Substitutions in a nanobody directed at a bacterial nucleotidyl transferase domain

A surface that mixes hydrophobic side chains, acidic groups and the polar backbone of a strand sets a binder a threefold problem: it must cover the first, accommodate the charges of the second and avoid burying the third without partners. Such a site was the object here, on a bacterial polymerase nucleotidyl transferase domain-containing protein.

The target sequence was: MVEGVLTMQEKELKIIERFKNLVSQKVKIYELRIFGSRVRGNATEESDLDVFLVVYRLDHSTEKYISDCAWEAGFPEDIIIIPVTISLDTLRNSPIRESVFIKNVYREGIAV

The starting binder, a nanobody of 112 residues, was: EVQLVESGGGLVQAGGSLRLSCVASGITSYSNITAWYRQPPGNERDWVATIMSRNTDYADSVKGRFTVSRDNAKNTLYLQMNSLEPEDTATYYCWDSRDNIWGQGTLVTVSS

All structures and binding effects described here were inferred by computation, not observed. Numbering runs sequentially along each chain, and residues belong to the binder unless assigned to the target. A script chose the substitutions, and each variant was compared with the best design so far, called the baseline.

The first variant combined Y30T and I33M in CDR1 with R54T in CDR2. Y30 had grazed target V84, I33 had packed against target V84, I86 and I96, and R54 had formed a salt bridge with target D48. When these substitutions were introduced, predicted binding was weakened. No reliable pose emerged, so altered packing and the missing charge were both possible causes.

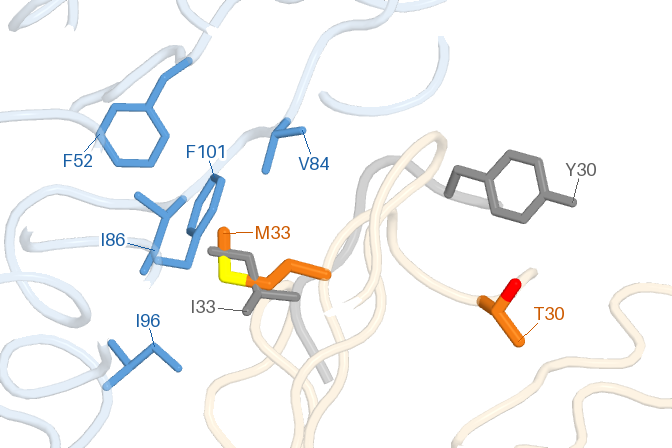
I33M and Y30T near target V84, I86 and I96, with old side chains gray, new ones orange and target residues blue. Only one of the repeated predictions is pictured each time, with dashes for its possible hydrogen bonds; some don't hold up in repeat predictions, and the text doesn't count them.

R54F changed only the arginine paired with target D48. With this substitution, the modelled association seemed to deteriorate. The binder could not be placed confidently, but phenylalanine cannot form a salt bridge, and the acidic site probably preferred a positive partner.

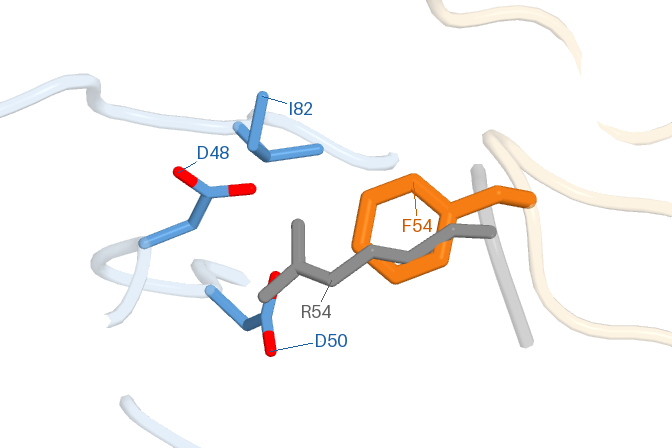
R54F beside target D48, D50 and I82.

M52K replaced a CDR2 methionine that lay against target F35, V84 and F101. Predicted binding after the change was weaker. Again there was no dependable pose; burying a charge among these hydrophobic side chains was probably costly.

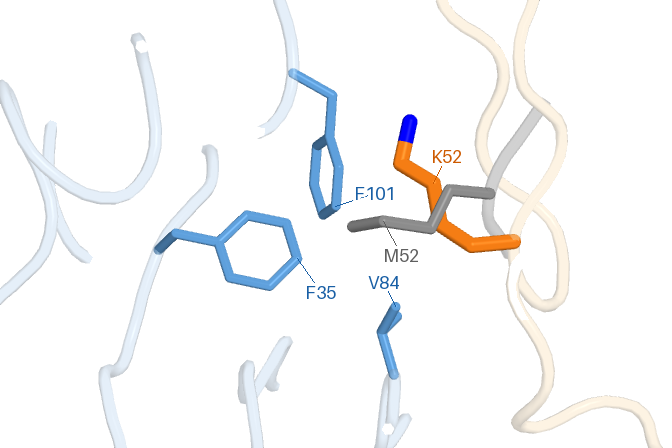
M52K with target F35, V84 and F101.

S53G removed the side chain of a CDR2 serine that rested on target I82. The variant showed a gain in predicted affinity and became the baseline. Glycine only brushed target I82 and V84, but Y30 now packed on I82, and S31 added a backbone hydrogen bond to target T85. Less bulk, or greater backbone freedom, may have let the neighboring loop settle closer.

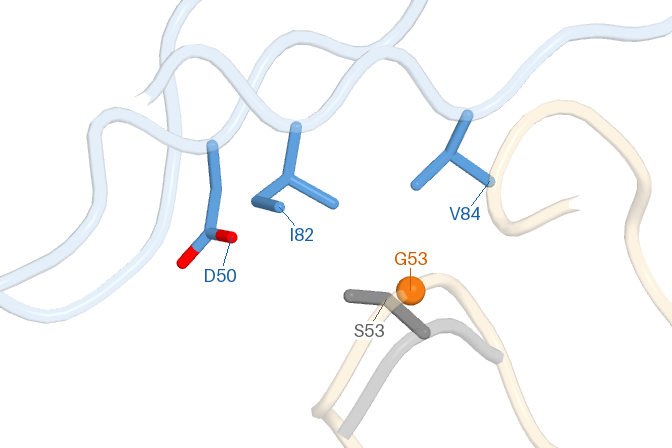
S53G near target D50, I82 and V84.

D99F altered a CDR3 aspartate that scarcely reached target L58. Under this substitution, computed affinity moved downward. The phenylalanine found no lasting partner, while Y30 left target I82 and S31 lost its hydrogen bonds to target T85. The ring apparently disturbed the fit without adding packing of its own.

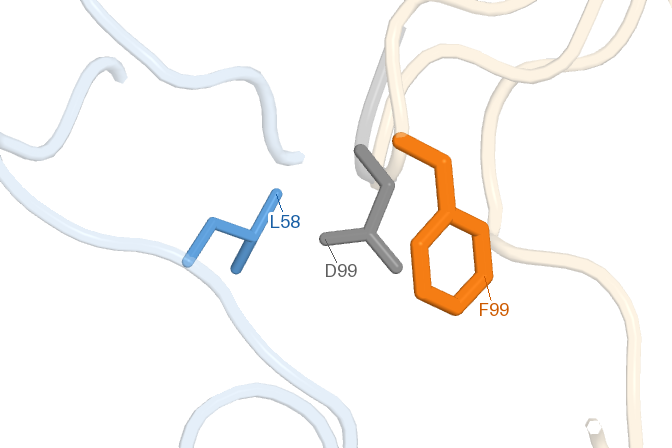
D99F and target L58.

M52Y exchanged the methionine that, in this baseline, touched target F35, F52, V84 and F101. Bearing the tyrosine, the binder was predicted to bind much more strongly, and it became the baseline. Y52 packed against target F35 and F101, I33 also reached F101, and N32 hydrogen-bonded to the backbone of target P83, although the Y30 and S31 contacts were lost. The tyrosine touched fewer residues than methionine had, suggesting that the fit of a rigid ring against two phenylalanines mattered more than reach.

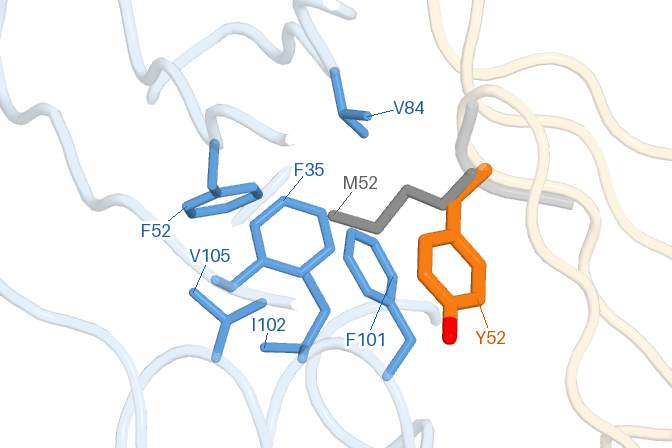
M52Y among target F35, F52, V84 and F101.

Y52S replaced the ring lying against target F35 and F101 with a small polar group. When it was introduced, predicted binding was greatly weakened. Serine touched target V84 and F101 but not F35, and the N32 hydrogen bond disappeared. Together with the lysine result, this suggested that position 52 needed a large, uncharged side chain.

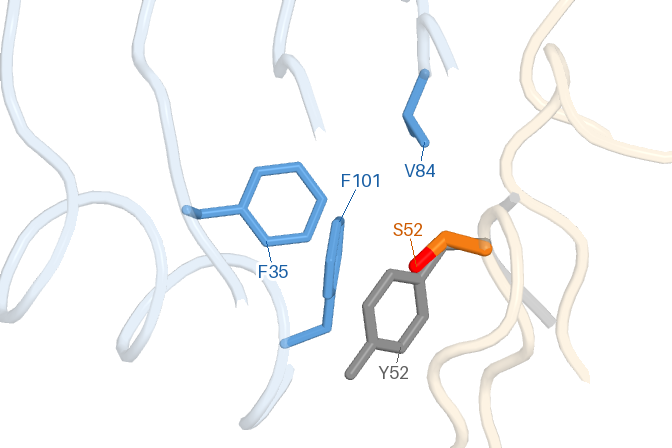
Y52S with target F35, V84 and F101.

N32I, D57K and W95L came together. N32 and the CDR2 residue D57 had hydrogen-bonded to the target backbone at P83 and F101, respectively, while W95 in CDR3 had covered target T90, S94 and I96. With these changes, the modelled association seemed to deteriorate sharply. No trustworthy pose remained, and the effects of changing the polar groups and shrinking the tryptophan could not be separated.

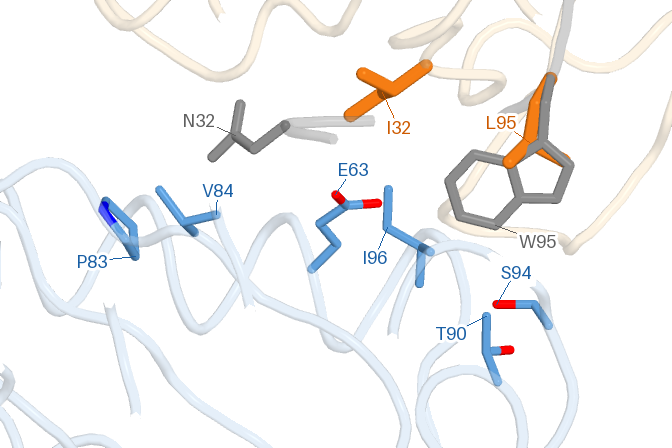
N32I and W95L, laid onto the earlier design's pose, near target P83, T90, S94 and I96.

I27T, Y30I and N32S all lay in CDR1. Neither I27 nor Y30 had held a consistent target contact, whereas N32 had bonded to the backbone of target P83. Predicted binding after these substitutions was stronger, and all three entered the baseline. S32 hydrogen-bonded through its backbone to target E63 and also bonded to the backbone of target T85. T27 grazed target H60, and I30 had no regular partner. The small serine may have suited the strand better, but its contribution was not isolated.

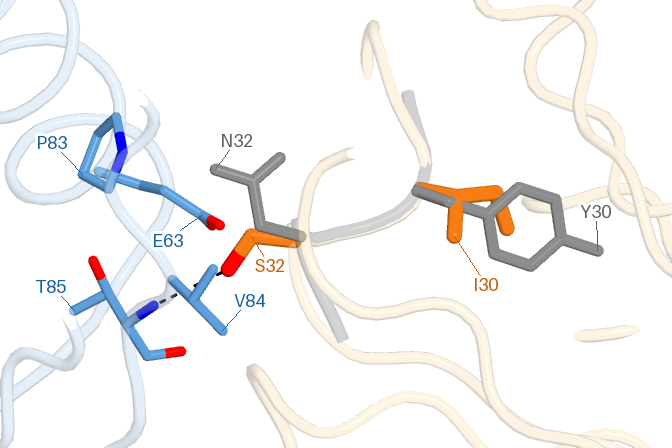
N32S and Y30I near target E63, P83, V84 and T85.

S97M lengthened a CDR3 serine that packed on target I86 and made a backbone hydrogen bond to target T90. The variant showed a large loss of predicted affinity. Methionine touched target I86 and I96, but the T90 bond and the S32 bonds vanished, and I33 parted from I86. The extra bulk probably displaced its neighbors.

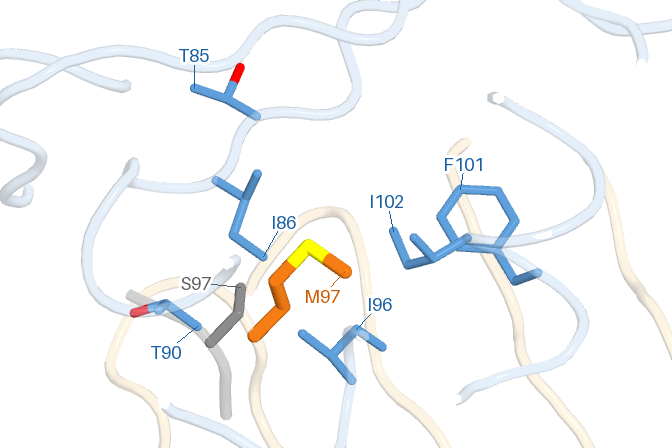
S97M among target I86, T90 and I96.

Another variant joined D57L, S97D and R98K. D57 had lightly touched target F101, S97 had met target I86 and T90, and R98 in CDR3 had packed on target L58 and D59 while pairing with target E63. Under these substitutions, computed affinity moved steeply downward. L57 packed on F101, D97 kept the serine's contacts and K98 preserved the salt bridge, yet S32 lost its hydrogen bonds. Other CDR1 residues gained contacts, so the contact changes did not clearly explain so large a decline.

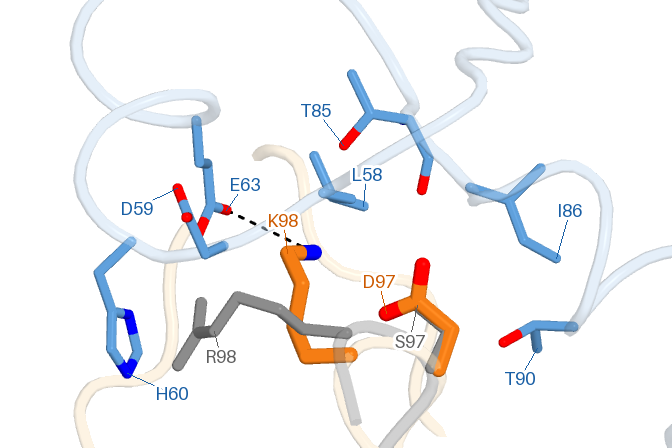
R98K and S97D near target L58, E63, I86 and T90.

I33V, G53R and S97D were combined next. I33 had packed against target V84, I86, I96 and F101, G53 had skimmed target I82 and V84, and S97 had engaged target I86 and T90. Bearing all three, the binder was predicted to bind far less strongly. R53 bonded to the backbone of target P83, and D97 to target S87 and T90, but valine only grazed the target and Y52 left target F35. The new polar contacts apparently could not repay the lost hydrophobic packing.

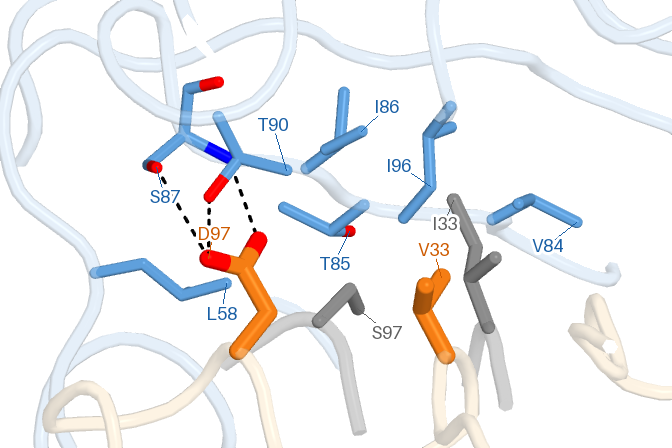
S97D and I33V with target V84, I86, S87 and T90.

G53S restored serine where glycine lightly contacted target I82 and V84. When it was reintroduced, predicted binding was weakened. Serine made only glancing contacts, while S32 lost its bond to target E63, R54 left target I82, and N55 lost a hydrogen bond to target D50. Glycine was thus preferred in two backgrounds, probably because it let nearby residues fit.

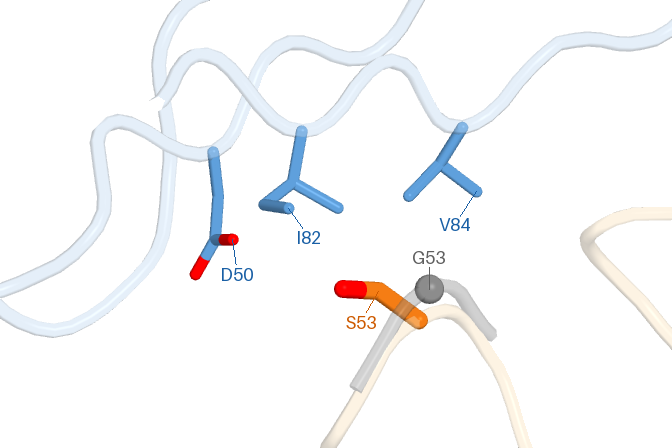
G53S beside target D50, I82 and V84.

T28I, S32T and D57E formed one variant. T28 in CDR1 had hydrogen-bonded to target H60, S32 had bonded to target E63 and T85, and D57 had brushed target F101. With these substitutions, the modelled association seemed to deteriorate markedly. E57 gained packing and a bond to the F101 backbone, but I28 lost steady contact and T32 merely grazed the serine's partners. The missing CDR1 hydrogen bonds were a plausible cause, although no single substitution could be blamed.

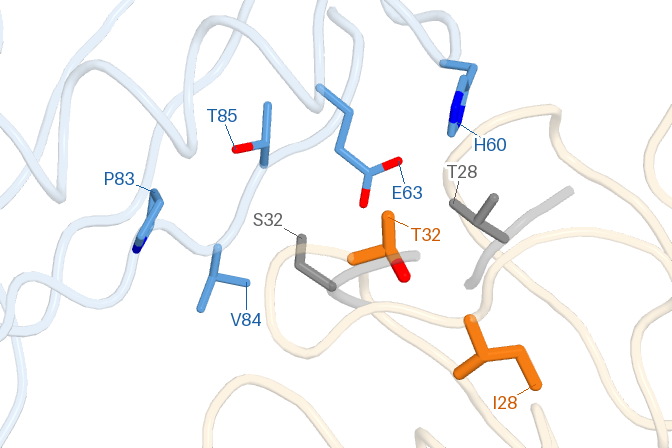
S32T and T28I near target H60, E63 and T85.

T27I, S31P and I33T altered CDR1 together. T27 and S31 had been at the fringes of target H60 and E63, respectively, and I33 had occupied the hydrophobic patch around target I86. Predicted binding afterwards was much weaker. T33 only skimmed target V84 and I96, S32 lost its bond to target T85, and S97 lost its contacts. Threonine may have underfilled the patch, and proline may have constrained the loop.

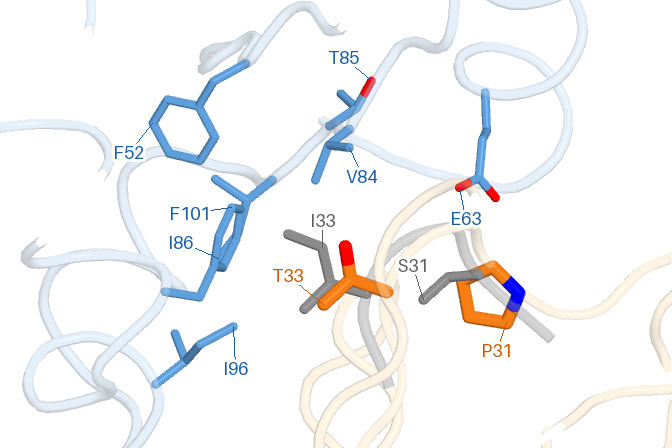
I33T and S31P with target E63, V84, I86 and I96.

S31A, I33L and S97I changed a serine just touching target E63 and two residues that shared target I86. The variant showed a large loss of predicted affinity. A31 remained peripheral, L33 missed target I96, and I97 reached I96 but lacked the bond to target T90. S32 also lost its bond to target T85. Reshaping this shared patch probably spoiled the fit, though the individual effects were unresolved.

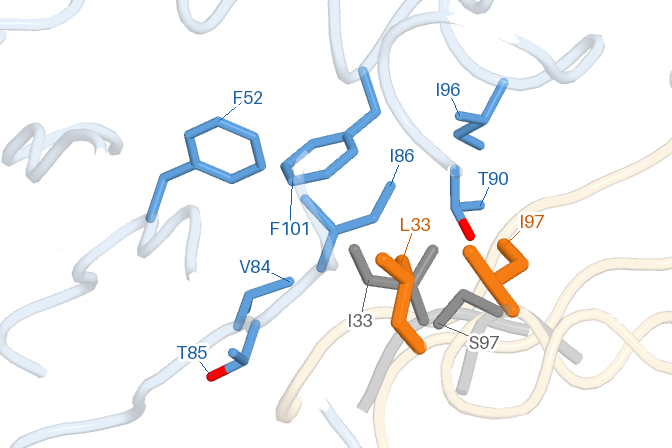
I33L and S97I among target V84, I86, T90 and I96.

S97Q put a longer polar side chain in place of the serine at target I86 and T90. Under this substitution, computed affinity fell steeply. Glutamine kept both contacts and added a hydrogen bond to the backbone of target T85, so the contacts did not explain the result. Crowding or the cost of burying an amide was possible.

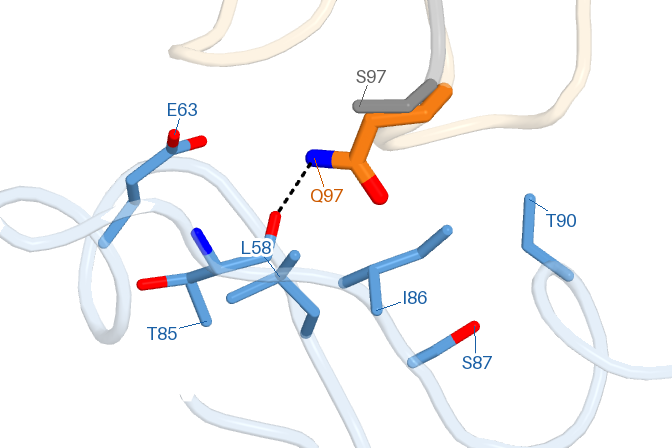
S97Q near target T85, I86 and T90.

S97R placed a positive charge at the same position against target I86 and T90. Bearing arginine, the binder was predicted to bind far less strongly. R97 formed a salt bridge with target E63 and bonded to the backbone of target T85, while S32 lost its bonds to those same residues. Arginine seemed to compete for partners already in use. Since hydrophobic, neutral polar and charged replacements had all fared poorly, size was the likeliest common constraint.

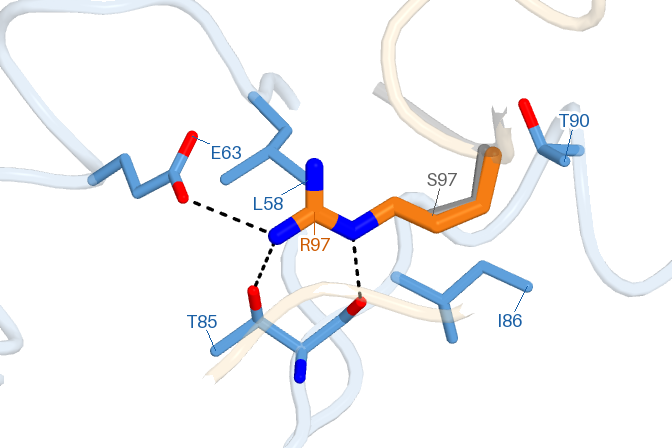
S97R with target L58, E63, T85 and I86.

T28V exchanged a hydroxyl for a methyl group in the threonine bonded to target H60. When it was introduced, predicted binding was weakened. Valine held no stable contact, and S32 lost its hydrogen bonds, although I30 and S31 gained contacts. Because the two side chains are similar in shape, the hydroxyl probably helped to position CDR1.

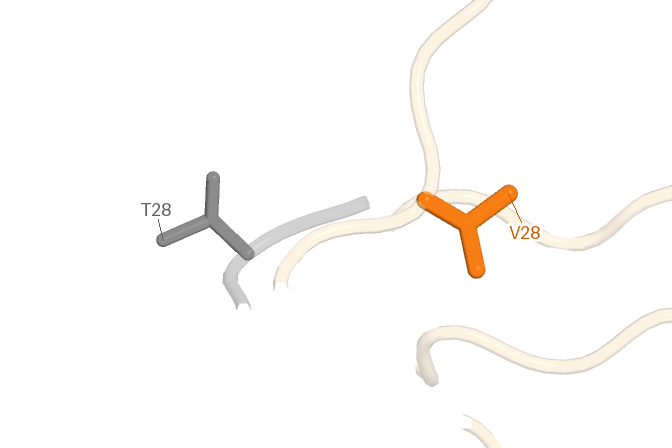
T28V, with the old binder laid onto the new pose and no target residue close enough to be drawn.

The best design overall carried I27T, Y30I, N32S, M52Y and S53G. It was predicted to bind far better than the starting nanobody, and its interface was modelled with confidence.

Its sequence was: EVQLVESGGGLVQAGGSLRLSCVASGTTSISSITAWYRQPPGNERDWVATIYGRNTDYADSVKGRFTVSRDNAKNTLYLQMNSLEPEDTATYYCWDSRDNIWGQGTLVTVSS

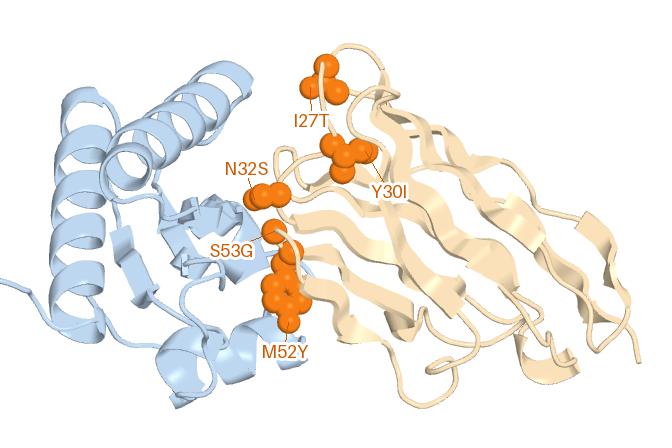
The final complex, with the target pale blue, the binder pale orange and side chains that differ from the start as orange spheres.

For this target, the predictions favored a hydrophobic center with an aromatic residue at binder position 52 against target F35 and F101, and isoleucine at 33 against target V84, I86, I96 and F101. W95 covered target T90, S94 and I96, and framework residues Y37 and W102 rested on target P95. The preferences at 33 and 95 were less certain, since these positions changed only in combinations.

Around that center, the predictions favored glycine at 53, a small serine at 97, and hydrogen bonding from T28 to target H60 and, more tentatively, from S32 to target E63 and T85. Positive side chains at 54 and 98 paired with target D48 and E63, although only the former was tested alone. The predictions argued against a charged or small residue at 52, added bulk at 53 or 97, hydrophobic replacements at 28, 54 or 99, and new contacts gained at the expense of existing ones.